User: The target is L-lactate dehydrogenase from Firmicutes bacterium CAG:170.

Target sequence: MIPPDEDLFRCDALLFTAAQAVPEVGAESGKDIRMMQYAANRELLRPYAKRARESGFSGLFLQISDPVDQLSRAVFLMSNQNEKGELDWQGLLPEQVRGFGLGVMHARAIYAAKNNGLKTDQLRCYGPHGHGLVIANAPGEGYHDDISRHLTHLAETANLEVRSYGYKPYIAPGLSSAAVSVLRALRGEWHDAAAPLGGVYFGCRSRITALGAEQQREPLHPELRARMEESFQQLKEFDAKWAD

Starting binder: MKKVKKDYGEFFIFRLRIKDGEIVIEFVIVVIDGDAPEATKEEAKELMAEIAKYTIEKLKELEEKLKNS

Computed backbone of the complex, before any changes:
């Protein structure tokens, strides 16, 4: 029996991970599966977003359910809906919600880069923890588009099951991979997470300090900027149907 | 195709507090929403204990790494 959660939101942070069964279909595209996964996990998160609103939660709502960026925005919006379903902005602030998964992709990309004799000190990750991911070997003048796209592919196709084979819990490997980012977030340090940016939640390097939320600003190579814009627009298109 | 592998969702909630500048995991809650087999519910109880122990150990390990970076 799971304990009652009457005082669940009387804490500094809650970290949510949810999984819902997704229909296995032979002919459906990856986009269709993503929508089903989104819809299922959104409904698991909905009661907790509502409770966060009702409790006046002032801590951090952290979540690692897929799709990470889209669900982070969904939590933010659901916490701001009244009983009529209208957005009244009486729920969580945008910076109270963060999605984690990009740090996993960063770690995979670092590993792949080292295995190929590439420098890693400037390696950056942007965008969703899945389709739309952007790895950059470096963000500015050192950016090489072919290398960066290859690193993106390697990070997307790395087999996470191999790293978790010795354990029964399917949550533990995901948590251990995200834990560095969560620890850094709670300490006000720079970390990889889906954070509010331009009306979406977008994976980037950011931090939360006493002065507020801050995204890392740095010069972007034009080719990298174009990749990021495409990823950003993909998220905007996905999110256009939130109210419906 | 409407075939679904499970009739239930699994949900882990890690409740965290900051005490004296340290991050404390207060407990892990396992939520099973829907029609899960009773054996799965018993596994979730055991898993909660293992995840809590594992998470504490991992966070301590990562704290040391962050201090050295």
């Amino acid at each position: 029996m799971i304990p009652p959660d009457e005082d669940l939101f009387r804490c500094d942070a809650l970290l949510f991970t949810a999984a819902q069964a997704v229909p296995e279909v032979g002919a459906e595209s990856g986009k269709d599966i993503r929508m089903m996964q989104y819809a299922a996990n959104r409904e698991l998160l909905r009661p907790y977003a509502k409770r966060a609103r009702e409790s006046g939660f002032s801590g951090l709502f952290l979540q690692i359910s897929d799709p990470v960026d889209q669900l982070s925005r969904a939590v933010f919006l659901m916490s701001n809906q009244n009983e009529k379903g209208e957005l009244d902005w009486q729920g969580l602030l945008p910076e109270q919600v963060r999605g984690f998964g990009l740090g996993v992709m960063h770690a995979r990309a670092i590993y792949a880069a080292k295995n190929n004799g590439l420098k890693t000190d400037q390696l950056r990750c942007y965008g969703p923890h899945g389709h739309g991911l952007v790895i950059a070997n470096a963000p500015g003048e050192g950016y090489h588009d072919d290398i960066s796209r290859h690193l993106t592919h390697l990070a997307e196709t790395a087999n996470l099951e191999v790293r978790s084979y010795g354990y029964k819990p399917y949550i533990a490997p995901g948590l251990s991979s995200a834990a560095v980012s969560v620890l850094r977030a709670l300490r006000g340090e720079w970390h990889d997470a889906a954070a509010p940016l331009g009306g979406v939640y977008f994976g980037c390097r950011s931090r939360i300090t006493a002065l507020g939320a801050e995204q890392q600003r740095e010069p972007l190579h034009p080719e990298l900027r174009a990749r990021m814009e495409e990823s950003f627009q993909q998220l905007k298109e996905f999110d256009a149907k939130w109210a419906d | 195709m409407k075939k679904v592998k499970k009739d239930y969702g699994e949900f882990f909630i890690f409740r965290l507090r900051i005490k004296d500048g340290e991050i404390v995991i207060e407990f892990v809650i396992v939520v099973i929403d829907g029609d899960a087999p009773e054996a799965t519910k018993e596994e979730a109880k055991e898993l909660m204990a293992e995840i809590a122990k594992y998470t504490i150990e991992k966070l301590k390990e990562l704290e040391e790494k962050l201090k050295n970076s």

All structures and outcomes here are computed predictions, with no lab measurement behind them.

The first mutant is V4->Y + V30->M. Binder V4, in a loop, grazes target A21 and P23, while V30, on strand 2, has no lasting contact. How does predicted affinity change?

Expert: Predicted affinity holds steady. Neither new side chain can be placed with confidence, so the structure offers no explanation. The starting binder remains the working design.

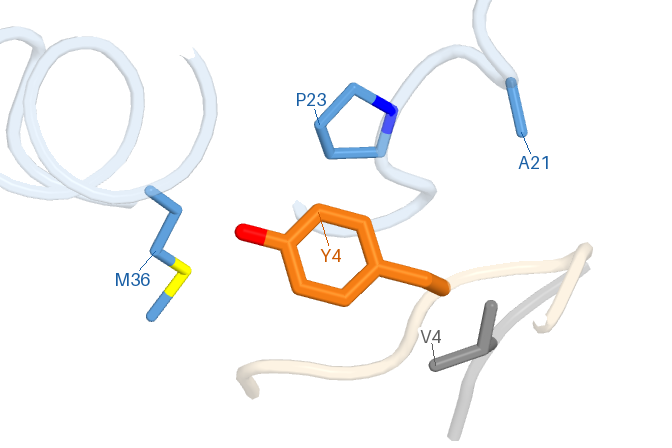
V4->Y near target A21, P23 and M36, with the old side chain gray, the new one orange and target residues blue. Each close-up shows one of several predicted models, with close polar atoms joined by dashes; the text goes by what most predictions agree on, which may be fewer bonds.

User: On strand 1, L16 pairs its backbone with target D12 and A13 and rests against A13, while R17 hydrogen-bonds to target R10's backbone. How does L16->F + R17->T look for binding?

Expert: Promising: predicted binding improves, and both substitutions are kept. Binder F16 preserves the pairing and also reaches target L15 and L186, while T17 only brushes target C11 and D12. The ring plausibly fills a hydrophobic gap, though the two changes are not separated.

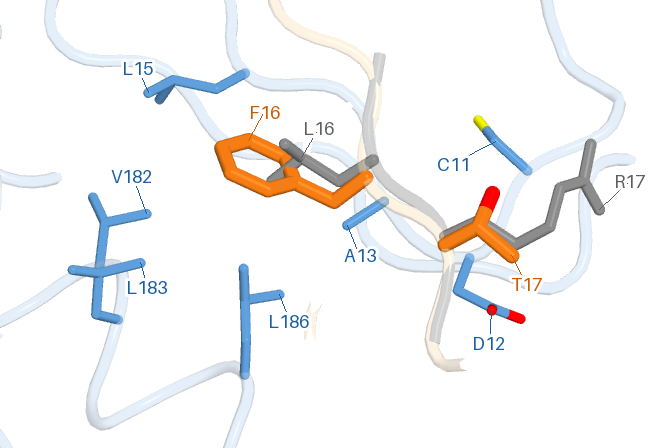
L16->F + R17->T with target C11, D12, A13, L15 and L186.

User: Loop residue K6 now skims target A21. R15, on strand 1, hydrogen-bonds to target D7's backbone and lies against C11 and L14. After K6->R + R15->S, is binding more or less avid?

Expert: Apparently neither; modelled binding looks unchanged, so both are dropped. R6 settles against target A21, while S15 loses the hydrogen bond and hardly reaches the target. Either R15's contacts matter little or R6 compensates.

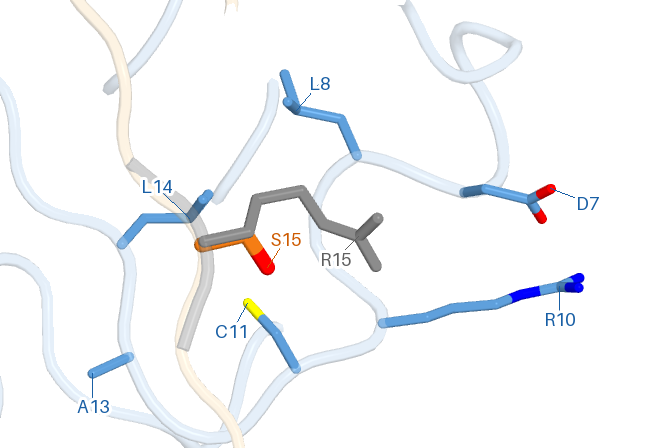
R15->S beside target D7, C11, A13 and L14.

User: Helix residue L62 sits against target A179, V180 and L183. Does L62->I lose or gain affinity?

Expert: It gains predicted affinity and joins the working design. I62 retains target V180 and L183 but leaves A179, and binder T55 picks up target A172. The differently branched side chain may seat the helix better, though its own contacts don't explain the gain.

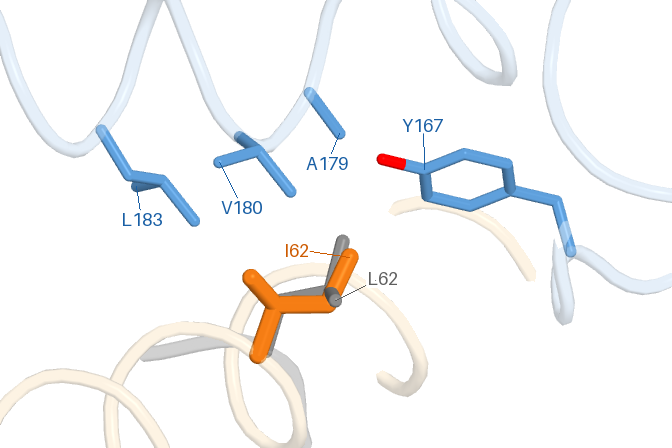
L62->I facing target A179, V180 and L183.

User: On strand 1, F11 contacts target A18, L44 and Y48, and I18's backbone hydrogen-bonds to target D12. Helix residue I51 touches target I171. Is F11->M + I18->K + I51->L worse at binding than the working design?

Expert: No, it's predicted to be better, and all three carry forward. M11 keeps the old partners and adds target F16 and T17. K18 retains the backbone bond, lies along target D12 and L186, and hydrogen-bonds to L186's backbone. L51 just grazes target A172. Flexible methionine and lysine's longer reach may both help, but neither is isolated.

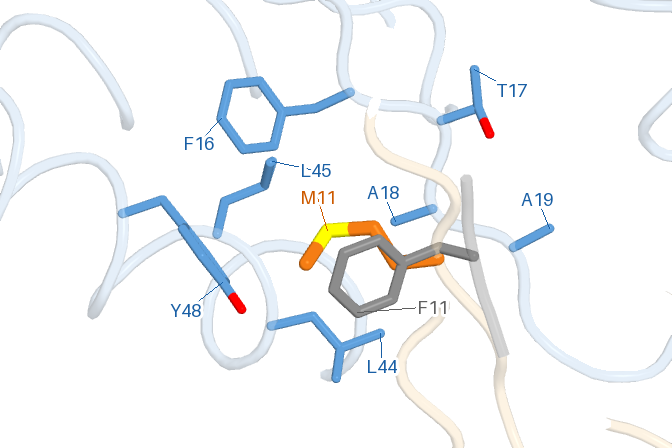
F11->M among target F16, T17, A18, L44 and Y48.

User: Binder M11 has those contacts, and binder F16 nestles against target A13, L15 and L186. What happens to predicted affinity with M11->F + F16->L?

Expert: It falls sharply, so M11 and F16 stay. F11 misses target T17, and L16 keeps the backbone pairing but packs only against target L186. Restoring both starting residues probably loosens the strand's hydrophobic fit, though their shares are unknown.

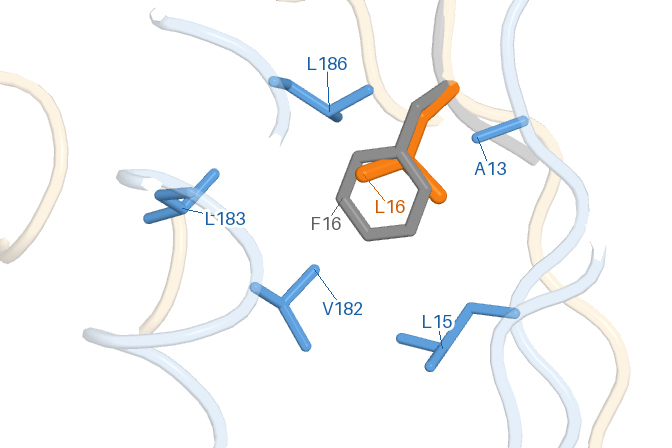
F16->L near target A13, L15 and L186.

User: K18 bridges target D12 and L186, and helix residue E63 forms a salt bridge with target R187. How does K18->H + E63->F look?

Expert: Poor; predicted binding deteriorates greatly, and neither is kept. H18 still hydrogen-bonds to both partners. F63 trades the salt bridge for contact with target L183, while binder I62 loses target V180 and binder L66 loses target R184 and R187. The disturbed helix is the likelier cause, although histidine may contribute.

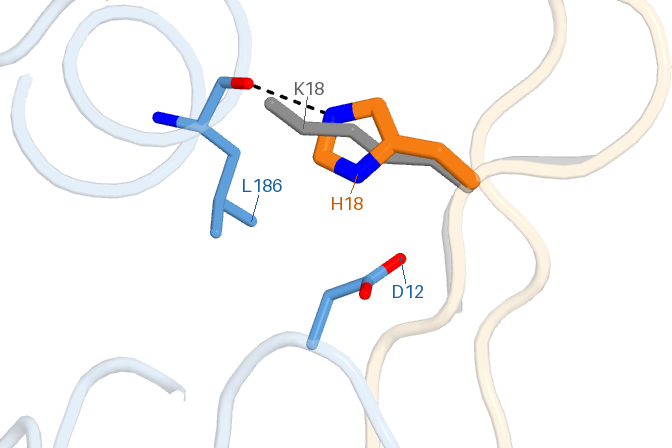
K18->H with target D12 and L186.

User: On strand 1, E10 pairs its backbone with target A19. F12 pairs with target T17 and leans on I171. Does E10->R + F12->L bind more or less avidly?

Expert: Neither, by the prediction, and the working design stands. Both pairings survive, though L12 no longer reaches target I171. Backbone hydrogen bonds need no particular side chain, which may explain the tolerance.

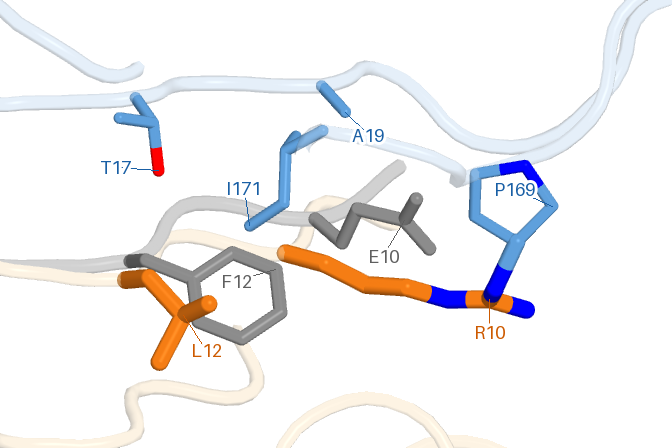
E10->R + F12->L with target T17, A19 and I171.

User: M11 spans target F16, T17, A18, L44 and Y48, while helix residue K67 brushes target R187. Does M11->A + K67->E lose or gain affinity?

Expert: It loses a great deal of predicted affinity and is discarded. A11 reaches only target F16 and A18, E67 makes no stable contact, and the binder shifts. Emptying the space beside target L44 and Y48 is a plausible cause, but the charge reversal could also matter.

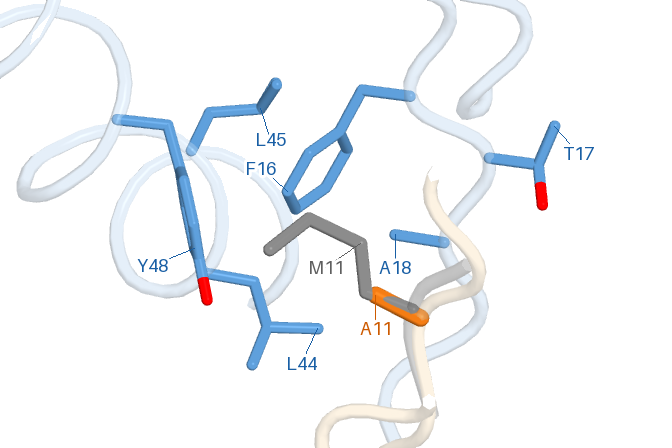
M11->A among target F16, T17, A18, L44 and Y48.

User: R15 still bonds to target D7's backbone and touches C11 and L14. Is R15->E worse than the working design?

Expert: Yes, it's predicted to be worse, so arginine stays. E15 contacts target L8, C11 and L14 without the hydrogen bond. Serine also lacked that bond and was tolerated alongside K6->R, so the likelier problem is negative charge near acidic target D7.

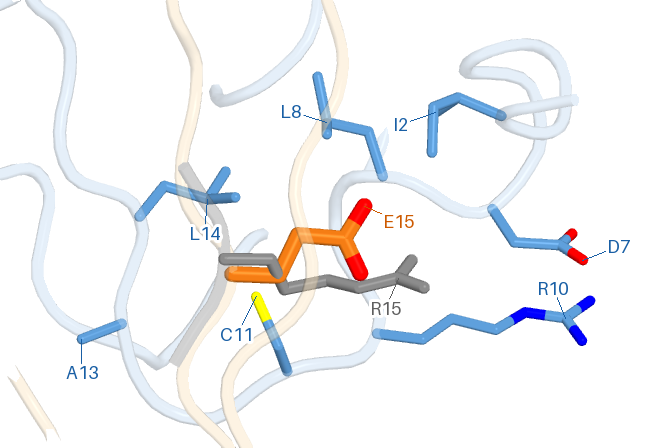
R15->E beside target D7, L8, C11 and L14.

User: I13, on strand 1, fits against target F16 and Y48. Describe the change in predicted affinity from I13->W.

Expert: Predicted affinity falls, and isoleucine is retained. W13 adds target L14 and F61, but binder M11 loses target T17. The large ring may crowd the strand, so touching more does not necessarily mean fitting better.

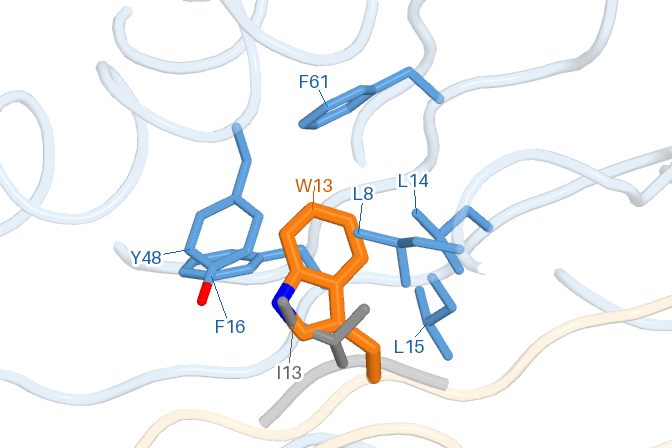
I13->W with target L14, F16, Y48 and F61.

User: D33, on strand 2, touches target L44, and K67 grazes target R187. How does D33->M + K67->D look?

Expert: Unfavorable: modelled binding weakens, and both are rejected. M33 still meets target L44, D67 has no lasting partner, and the binder shifts. Both mutants with an acid at 67 move and fare worse, which casts suspicion on that change, though it never appears alone.

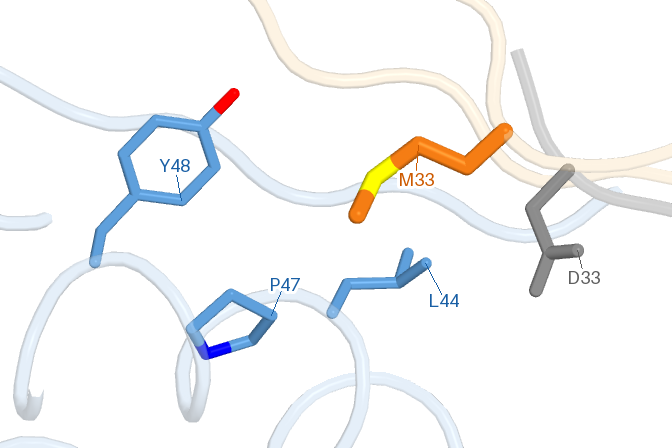
D33->M near target L44, P47 and Y48.

User: F12 pairs with target T17 and touches I171, while helix residue M48 has no steady contact. After F12->M + M48->Y, is binding more or less avid?

Expert: More avid, the prediction suggests, and both enter the working design. M12 preserves the old contacts, binder Y48 now also presses on target I171, and binder M11 gains target L45. Covering I171 from both strand and helix may be the benefit, though neither substitution can take sole credit.

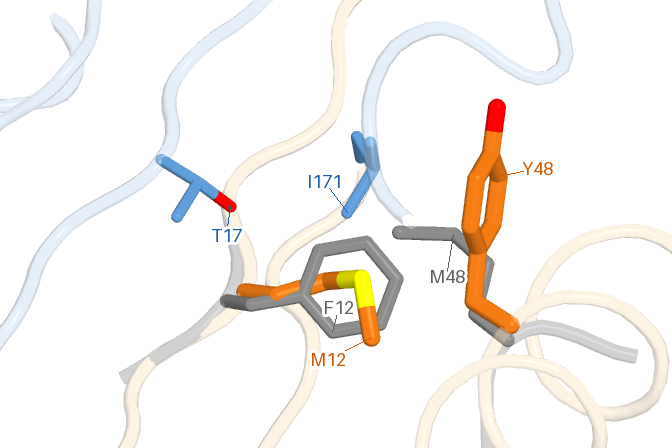
F12->M + M48->Y around target T17 and I171.

User: On strand 2, V31 rests on target Y48 and D33 on target L44. Does V31->I + D33->Q lose or gain affinity?

Expert: Neither gain nor loss is predicted, so they are left out. I31 only skims target Y48, and Q33 keeps target L44. Position 33 seems not to need its charge.

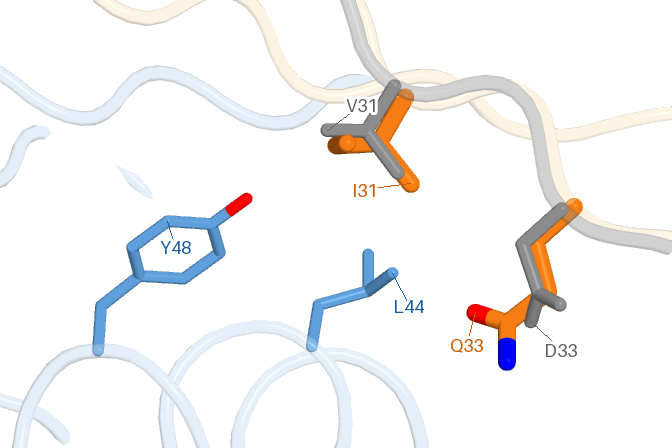
V31->I + D33->Q with target L44 and Y48.

User: I25, on strand 2, brushes target L183. In the helix, L51 contacts target A172, and L66 lies against target L183, R184 and R187, with a backbone hydrogen bond to R187. Is I25->V + L51->F + L66->R worse at binding?

Expert: Yes, far worse in the prediction, and none is kept. V25 loses contact, F51 meets target P169 instead, and R66 gives up target L183 and R184 while placing positive charge beside R187. Repulsion and lost packing are plausible causes, but the other substitutions may share the blame.

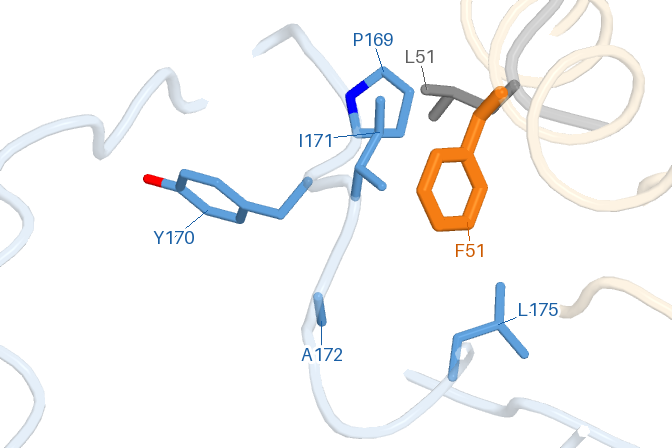
L51->F near target P169, I171 and A172.

User: Which design is best overall, and what does this target want?

Expert: The best carries F11->M + F12->M + L16->F + R17->T + I18->K + M48->Y + I51->L + L62->I. Its interface is confidently modelled, and its predicted binding is far better than the start's.

Final binder: MKKVKKDYGEMMIFRFTKKDGEIVIEFVIVVIDGDAPEATKEEAKELYAELAKYTIEKLKEIEEKLKNS

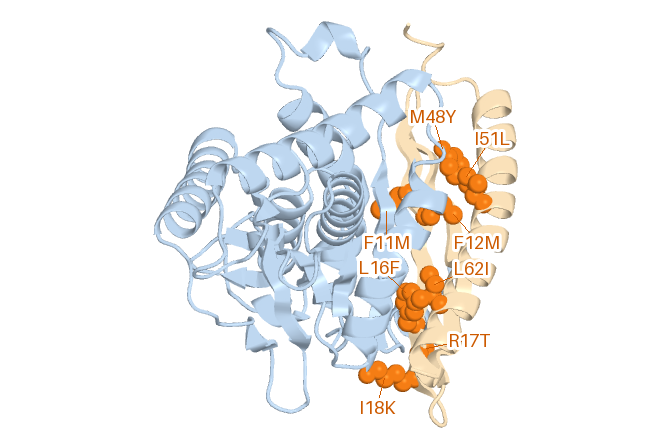
The final complex, with the target pale blue, the binder pale orange and side chains that differ from the start as orange spheres.

The predictions favor a binder strand that pairs with the target's strand from D12 to A19 and carries well-fitted hydrophobic side chains: methionine at 11 toward target L44 and Y48, isoleucine at 13, and phenylalanine at 16 toward target L15 and L186. They also favor lysine at 18 beside target D12, and M12 with binder Y48 over target I171. Along the helix, they favor I62 and L66 against target L183, with E63 opposite target R187. Several of these preferences rest on combined substitutions.

The clearest things to avoid are an acid at binder position 15 and tryptophan at 13. With less certainty, the predictions also disfavor alanine at 11, restoring F11 and L16 together, replacing E63's salt bridge with a ring, arginine at 66 and an acid at 67.